# Shaping a nanobody against AlkB

The target is AlkB from Gammaproteobacteria, an alpha-ketoglutarate-dependent dioxygenase. Its site combines a largely nonpolar patch of strands with nearby helix residues and loops bearing aspartates. All structures and binding effects described here are computed predictions, not measurements.

Target sequence: MQISDLYLLNLPQASVYYLPNWLNASRASDLEQRLRDELDWHQGDVKVFGRWHKTPRLQAWHGDPDVQYRYSGKTLNAMPWTPALDNLRFELQKMDIATNAVLANLYRDGNDKMGWHSDNEPELGEQPVIASVSLGAERDFLLRHRKLQHKCSLTLKHGSLLVMSGDTQHYWQHSLPVRKKVSESRINLTFRRLRD

Starting nanobody: QVQLQESGGGLVQAGDSLRLSCAASGRTNRLFVSGWFRQAPGKEREFVAGISLITGVAHYADFVKGRFTISRDNVKNTVYLQMNSLKPEDTAVYYCAAALNFGDYYDPSSYDYWGQGTQVTVSS

A model of the two together, with the target as the first chain:
């Protein structure tokens, strides 16, 4: 396993950095336990072909008090920063990554997933910087180019940081596919800067 | 190991423009920051501009005041310094630098790798 060599992925029309050991294992495990216990995890609904379905994961939203995020035509309620989330935000700021919101996703086991998408909502701007912290079970993260025949697979490890920037969300999609053999949960924290 | 090679320096007249390039080779996939410093004879090396290779966020010394622009091309592993409206006081050896970790952009000790430098001379 050559995790130490994957800081900048060589992908056309993208800027994707992966830091497999951003948090040491002890800190990552303490953080995972704390967030699992303290965040108000909820499962949302989406309407598909006239029927309501539960999202295949749990979520929590946190951020600055005056930040508004529109999702599927509604404004999401952001909870205040917790000390744990705020600490991570300051660590990211030391890396010159300024954020005002975080989407937390809990994948309860390998049956929870996220389909192909880009983080390209207007509130994120033209070249969003997305900082994704992974805790718990390792999961495969897939990237595909919208037009070119380029694909990438990356295993997101416990305590890792993935940073997507530049034109990545314009040209690439990403997903977290089902992995039925994974029995442990994963928390993903996606820090972002919402405009307006 | 990372090697940095500057190019694009030369002799120009006041008011002219130059574009400096810094090509990185070797194990560049762990670089987080790149920057430009300059050193005039008898003076200490001073910060000119820096850029996060992760986000593209740029920082400038006060004396730059919109005359210089730092940019990056991560695919080519190259960082550029576009220098416009050059003045005789911009005459210096310009050094490219890169760092494995974030630190103070303005502090030379925060940078792990350095180029050999390229001379920029601005005549009046």
């Amino acid at each position: 396993m050559q995790i130490s060599d994957l800081y900048l992925l060589n992908l056309p029309q993208a800027s994707v950095y992966y830091l497999p050991n951003w948090l040491n294992a002890s800190r990552a495990s303490d953080l995972e336990q704390r967030l699992r216990d303290e965040l108000d995890w909820h499962q949302g609904d989406v309407k598909v072909f006239g029927r309501w379905h539960k999202t295949p994961r749990l979520q929590a939203w946190h951020g600055d008090p005056d930040v508004q995020y529109r999702y599927s035509g509604k404004t999401l309620n952001a909870m205040p920063w917790t000390p744990a989330l705020d600490n991570l935000r300051f660590e990211l700021q030391k890396m010159d990554i300024a954020t005002n919101a975080v989407l937390a996703n809990l994948y309860r086991d390998g049956n929870d997933k996220m389909g192909w998408h880009s983080d390209n909502e207007p509130e994120l701007g033209e070249q969003p910087v997305i900082a994704s912290v992974s805790l718990g079970a390792e999961r495969d993260f897939l990237l595909r180019h919208r037009k070119l025949q380029h694909k990438c697979s990356l295993t997101l490890k416990h305590g890792s940081l993935l940073v997507m920037s530049g034109d990545t969300q314009h040209y690439w999609q990403h997903s977290l596919p089902v992995r039925k053999k994974v029995s442990e949960s994963r928390i993903n924290l996606t820090f972002r800067r919402l405009r307006d | 190991q990372v090697q940095l090679q500057e190019s694009g320096g030369g002799l120009v007249q006041a008011g002219d423009s130059l574009r400096l390039s810094c090509a990185a080779s070797g194990r560049t996939n762990r670089l987080f920051v790149s920057g430009w410093f300059r050193q005039a004879p008898g003076k200490e090396r001073e910060f000119v501009a820096g850029i996060s290779l992760i986000t593209g966020v740029a920082h400038y010394a006060d004396f730059v005041k919109g005359r210089f622009t730092i940019s990056r091309d991560n695919v080519k592993n190259t960082v550029y310094l576009q220098m416009n409206s050059l003045k005789p006081e911009d005459t210096a050896v310009y050094y490219c630098a890169a760092a494995l970790n974030f630190g103070d952009y303005y502090d030379p000790s925060s940078y792990d790798y350095w180029g050999q430098g390229t001379q920029v001379t601005v005549s009046s």

Residues are numbered sequentially along each chain, not by an antibody scheme. In the nanobody's CDR1 loop, Phe32 rests against target Leu19. In CDR2, Ile54 lies on target Tyr17 and Val163, while His59 hydrogen-bonds to target Asp96. In CDR3, Phe102 and Tyr105 also meet that aspartate.

Each trial makes one or more swaps in the baseline, the best nanobody so far.

## The surface around target Leu19 and Asp96

Problem: What happens when F32E and V57K put charges into CDR1 and CDR2?

Solution: A large loss is predicted. Binder Phe32 covers target Leu19 and binder Val57 grazes target Asp96, but the variant cannot be placed reliably. Glutamate probably suits leucine poorly, though either swap could be responsible.

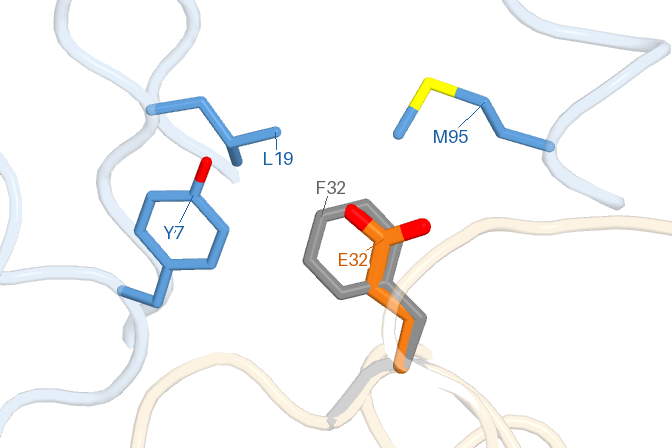
F32E laid onto the earlier pose, with the old side chain gray, the new one orange, and target Tyr7, Leu19 and Met95 blue. These views use one predicted model apiece and draw its polar contacts as dashes; the text follows the consensus of the predictions, so the two can differ.

Problem: How does the design respond to replacing two rings through F32T and F102R?

Solution: It suffers a large predicted loss. The rings lie against target Leu19 and against target Met95 and Asp96, respectively, and without them no dependable pose emerges. Lost nonpolar packing is a plausible cause.

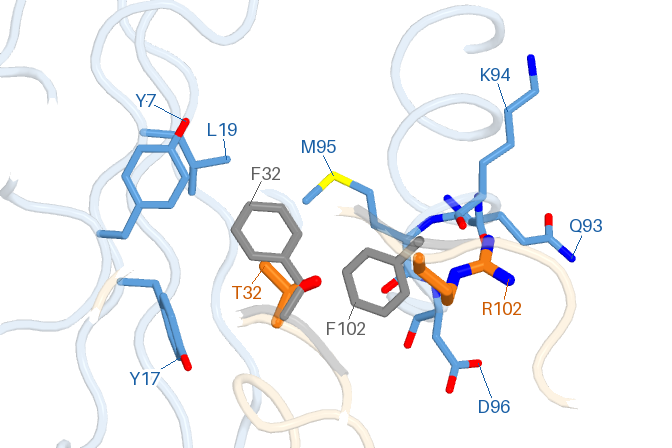
F32T and F102R laid onto the earlier pose, near target Leu19, Met95 and Asp96.

Problem: What about V57H together with F102T?

Solution: This pair gives a predicted loss. Binder His57 only brushes target Asp96 and Val129. Binder Thr102 keeps contact with target Met95 and hydrogen-bonds to the backbone of target Lys94, but no longer packs against Asp96. The new bond may not repay the loss of a broad ring.

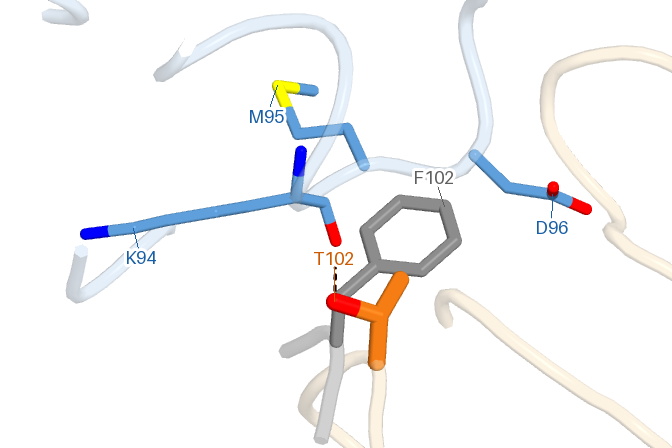
F102T beside target Lys94, Met95 and Asp96.

## CDR2, from target Tyr17 to Asp96

Problem: What does I54F do where CDR2 meets the target's strands?

Solution: The predicted loss is large. Binder Ile54 nestles against target Tyr17 and Val163, and its backbone hydrogen-bonds to target Ser165. Phenylalanine leaves the pose uncertain. Both side chains are nonpolar, so size and shape probably matter here.

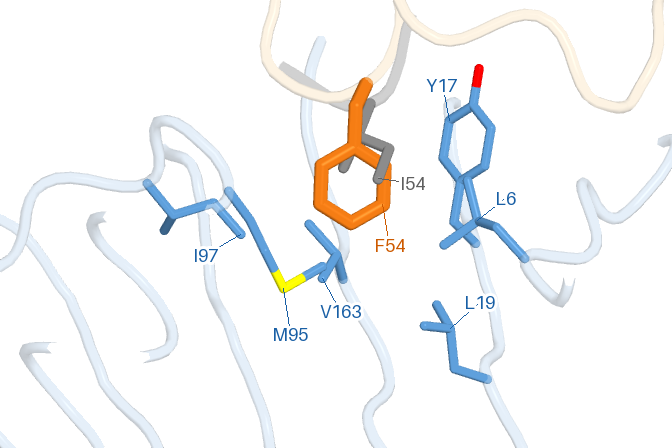
I54F among target Leu6, Tyr17, Ile97 and Val163.

Problem: How does H59Y, exchanging one polar ring for another, fare?

Solution: It brings a predicted loss. Histidine and tyrosine both hydrogen-bond to target Asp96, so the contacts do not explain the difference.

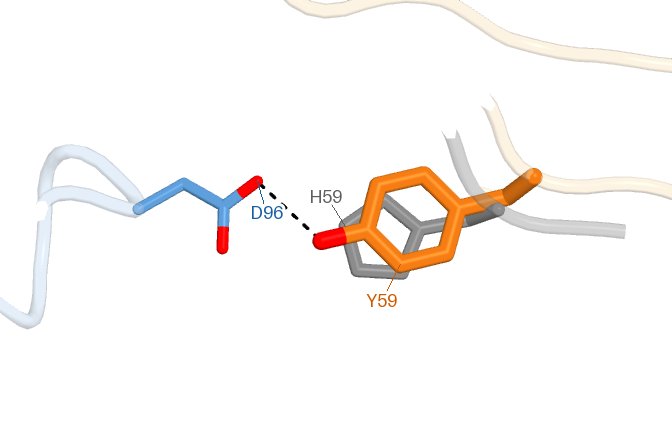
H59Y beside target Asp96.

Problem: What follows from the nonpolar swaps L53M and V57L?

Solution: Predicted binding is essentially unchanged, and the starting design remains the baseline. Binder Met53 makes a backbone hydrogen bond to target Tyr17, which leucine only grazes. Binder Leu57, like valine, hardly reaches target Asp96. An extra bond need not mean a better design.

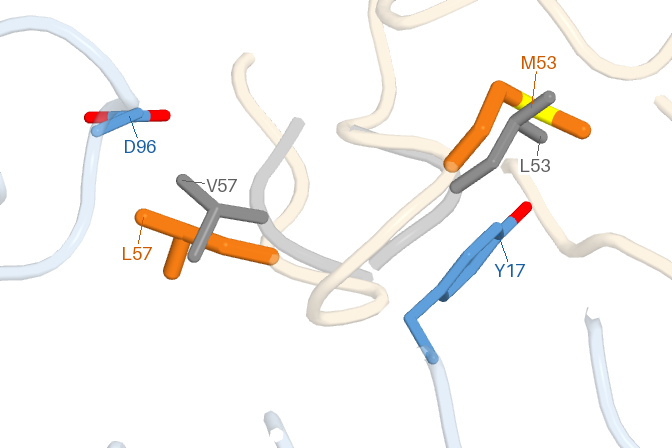
L53M and V57L near target Tyr17 and Asp96.

Problem: And if the same positions take L53V and V57T?

Solution: The result is a predicted gain, and both swaps enter the baseline. Binder Val53 settles against target Tyr17, while binder Thr57 still only skims target Asp96. Elsewhere, binder Asn29 gains a backbone-to-backbone hydrogen bond with target Leu6, and binder Arg30 a salt bridge with target Asp5, although binder Ile54 leaves target Val163. The interface may be reseating itself, but neither swap can be credited alone.

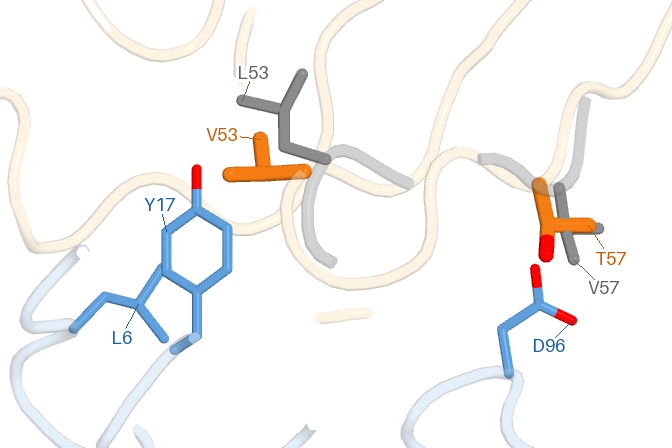
L53V and V57T near target Leu6, Tyr17 and Asp96.

## CDR3 and the neighbouring loops

Problem: What do L100E and N101R do near the target's N-terminus?

Solution: They yield a predicted gain and are both carried forward. The old residues each graze target Ile3. Binder Glu100 has no lasting target contact, and binder Arg101 lightly touches target Met1 and Ile3. Such sparse contacts leave the gain unexplained.

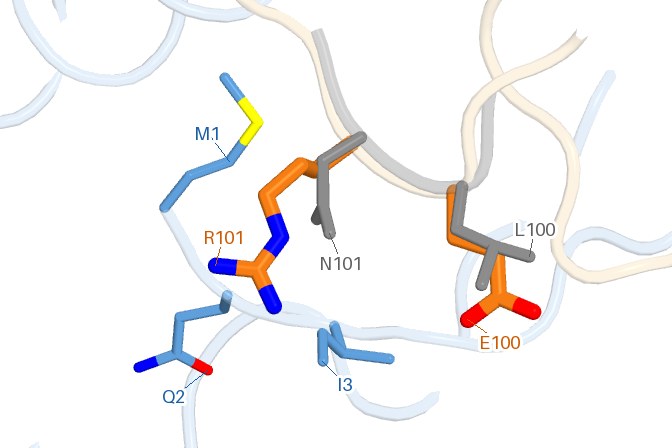
L100E and N101R near target Met1, Gln2 and Ile3.

Problem: What is the effect of removing a side chain with F102G?

Solution: A large predicted loss follows. In this baseline, binder Phe102 spans target Lys94, Met95 and Asp96, whereas glycine scarcely reaches Lys94. Binder Ile54 regains target Val163 without rescuing the design. This lone swap suggests that the ring's packing matters, though glycine may also loosen the loop.

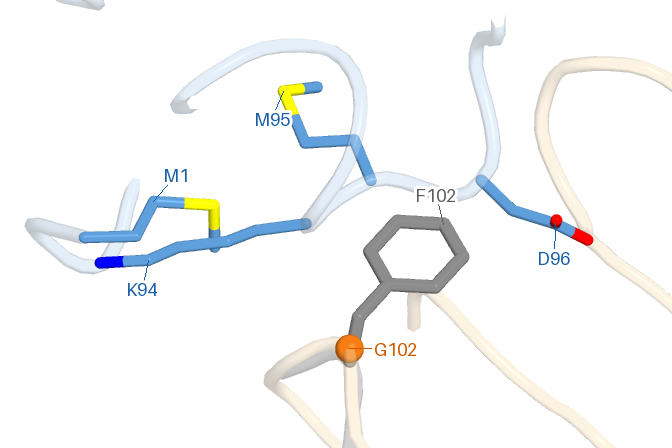
F102G beside target Lys94, Met95 and Asp96.

Problem: Suppose I54R adds an arginine to CDR2 while R101A removes one from CDR3. What then?

Solution: The prediction is a large loss, with no trustworthy pose. Binder Ile54 sits against target Leu6 and Tyr17, where a long, charged side chain is probably hard to bury. Binder Arg101 has only light contacts, but its removal could contribute.

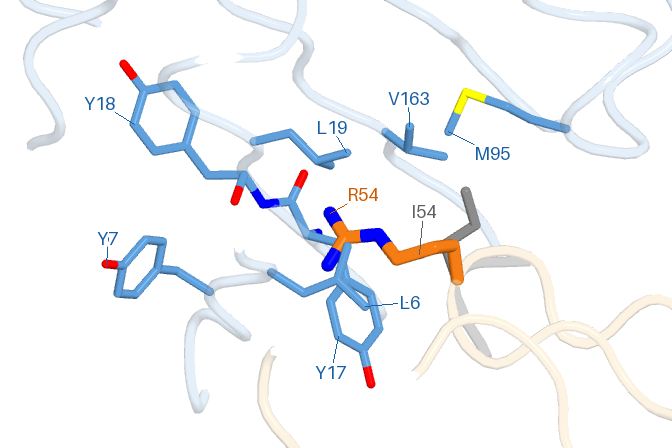
I54R laid onto the earlier pose, near target Leu6, Tyr17 and Val163.

Problem: How do F102K and Y105N fare beside target Asp96?

Solution: Together they cause a large predicted loss. Binder Phe102 and Tyr105 both press against the aspartate, and the tyrosine also hydrogen-bonds to it. The variant has no settled placement, suggesting that an opposite charge and a short amide cannot replace these rings.

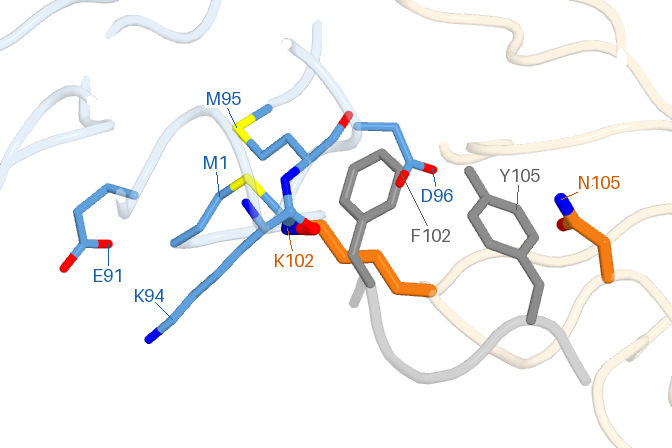
F102K and Y105N near target Lys94, Met95 and Asp96.

Problem: What does S109D do farther along CDR3?

Solution: It is neutral in the prediction and is not kept. Neither serine nor aspartate stays in contact with the target, which probably explains the indifference.

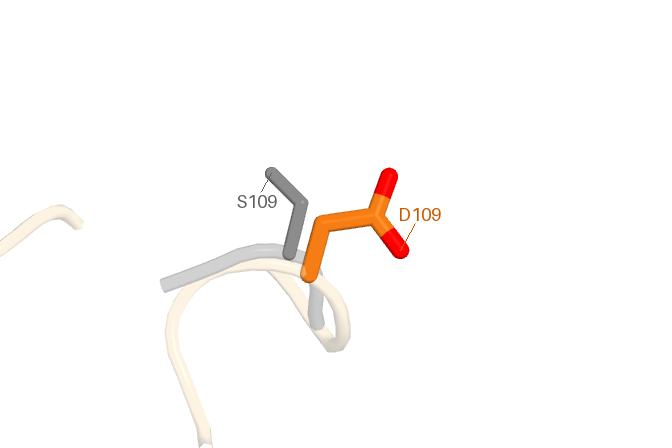
S109D, with no target residue close enough to draw.

## CDR1 and its partners around target Leu6 and Met95

Problem: What comes of combining N29R with I54F?

Solution: A large loss is predicted, and the pose becomes uncertain. Binder Asn29 bonds to target Leu6 through its backbone, as arginine could in principle. I54F replaces the side chain lying on target Leu6 and Tyr17, and its earlier loss on its own makes it the likelier cause.

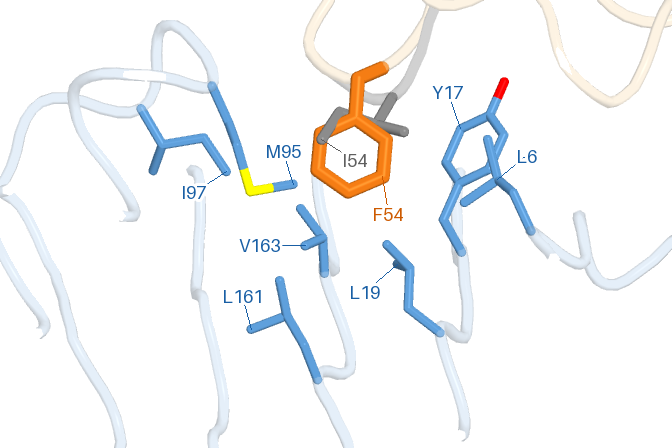
I54F among target Leu6, Tyr17, Leu161 and Val163.

Problem: How does the baseline respond to two serines, I54S and R101S?

Solution: It shows a large predicted loss and cannot be positioned with confidence. Serine is probably too small and polar to reproduce the packing of binder Ile54 against target Leu6 and Tyr17. Losing binder Arg101, near target Ile3, may also play a part.

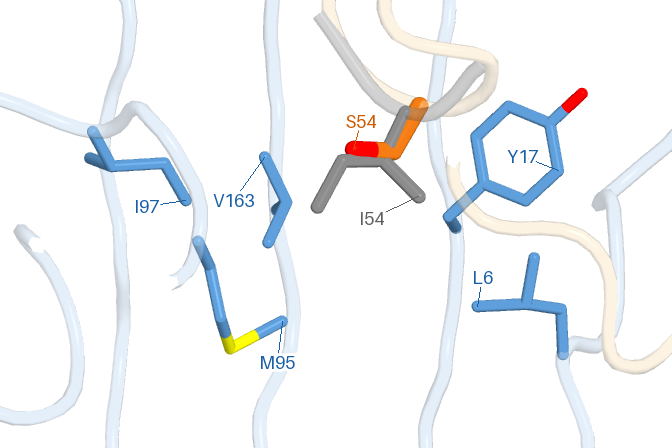
I54S laid onto the earlier pose, near target Leu6, Tyr17 and Val163.

Problem: What happens when F32Y adds a hydroxyl to the CDR1 ring?

Solution: A predicted gain puts this swap into the baseline. Binder Tyr32 keeps phenylalanine's contacts with target Leu6 and Leu19, reaches target Met95, and hydrogen-bonds to the backbone of target Ser4. The benefit plausibly comes from adding a polar anchor while preserving the ring's packing.

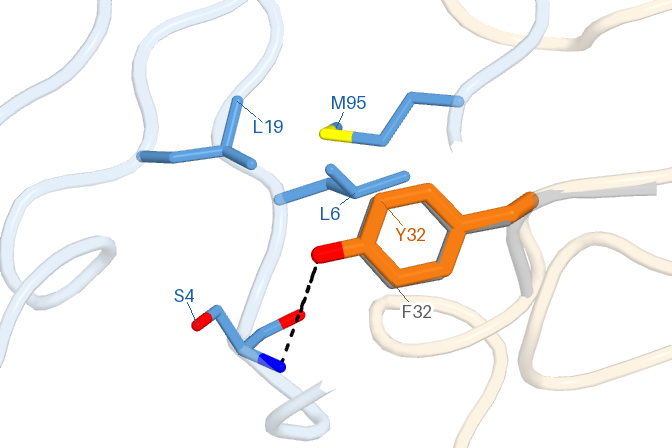
F32Y among target Ser4, Leu6, Leu19 and Met95.

Problem: With binder Tyr32 in place, what do F102K and Y105K do?

Solution: They produce a large predicted loss. The baseline's rings cover target Lys94, Met95 and Asp96, while the lysine variant finds no reliable pose. Flexible, charged chains probably cover this surface poorly and may be repelled by target Lys94.

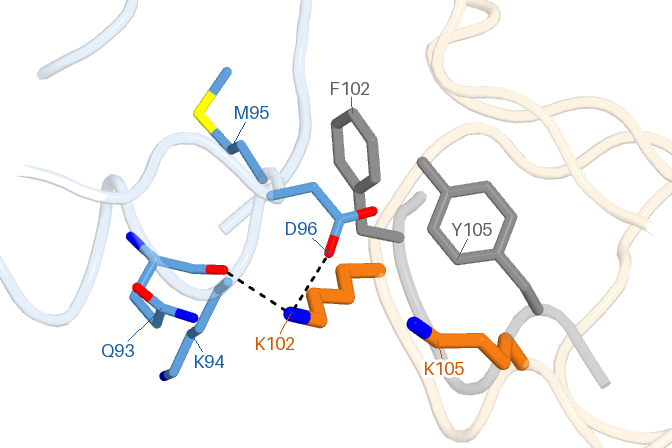
F102K and Y105K near target Lys94, Met95 and Asp96.

Problem: What results from I54T and T57K in CDR2?

Solution: The outcome is a large predicted loss, with the pose unresolved. Threonine branches like binder Ile54 but offers less nonpolar surface to target Leu6 and Tyr17. Binder Lys57 replaces a threonine that only skims target Asp96, yet it also appears in an earlier large loss, so blame cannot be assigned.

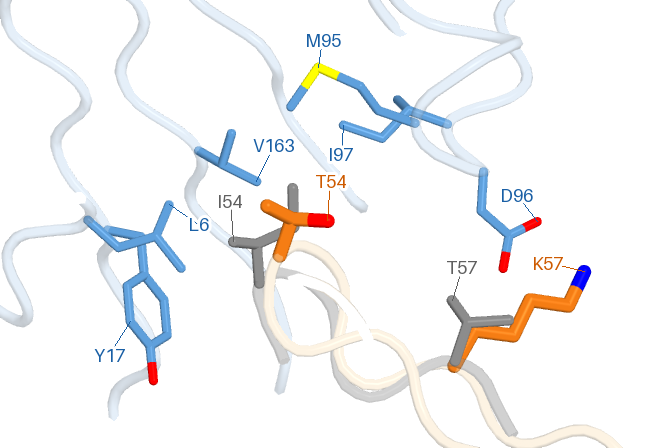
I54T and T57K laid onto the earlier pose, near target Leu6, Tyr17 and Asp96.

## The whole interface

The best design carries F32Y, L53V, V57T, L100E and N101R. It shows a large predicted gain over the start, and its interface is modelled with confidence.

Final nanobody: QVQLQESGGGLVQAGDSLRLSCAASGRTNRLYVSGWFRQAPGKEREFVAGISVITGTAHYADFVKGRFTISRDNVKNTVYLQMNSLKPEDTAVYYCAAAERFGDYYDPSSYDYWGQGTQVTVSS

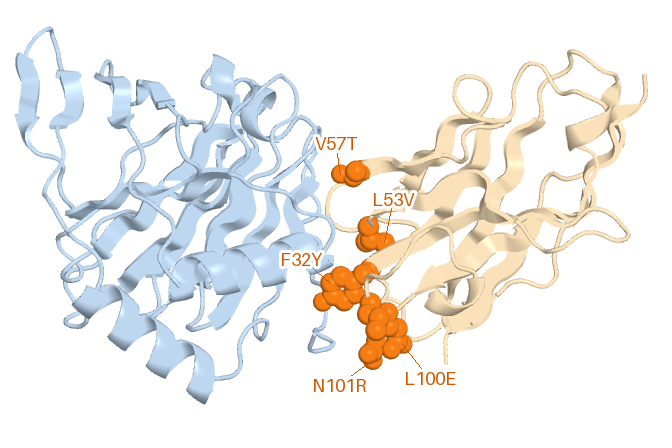
The final complex, with the target pale blue, the binder pale orange and the changed side chains as orange spheres.

The predictions favor close nonpolar packing supported by polar bonds. At binder position 32 they prefer tyrosine, which covers target Leu6, Leu19 and Met95 while bonding to the backbone of target Ser4. At position 54 they prefer isoleucine, against target Leu6 and Tyr17, and at 102 phenylalanine, across target Lys94 to Asp96. Binder His59 and Tyr105 supply hydrogen bonds to target Asp96, and binder Arg27 and Arg30, never swapped, form salt bridges with target Asp5. The binder's Val53 with Thr57, and Glu100 with Arg101, are favored as pairs.

The predictions argue against making binder position 54 bulkier, polar or charged, and against tyrosine at 59. They also disfavor trading the rings at 32, 102 and 105 for small or charged side chains, although only at 102 is such a swap tested alone.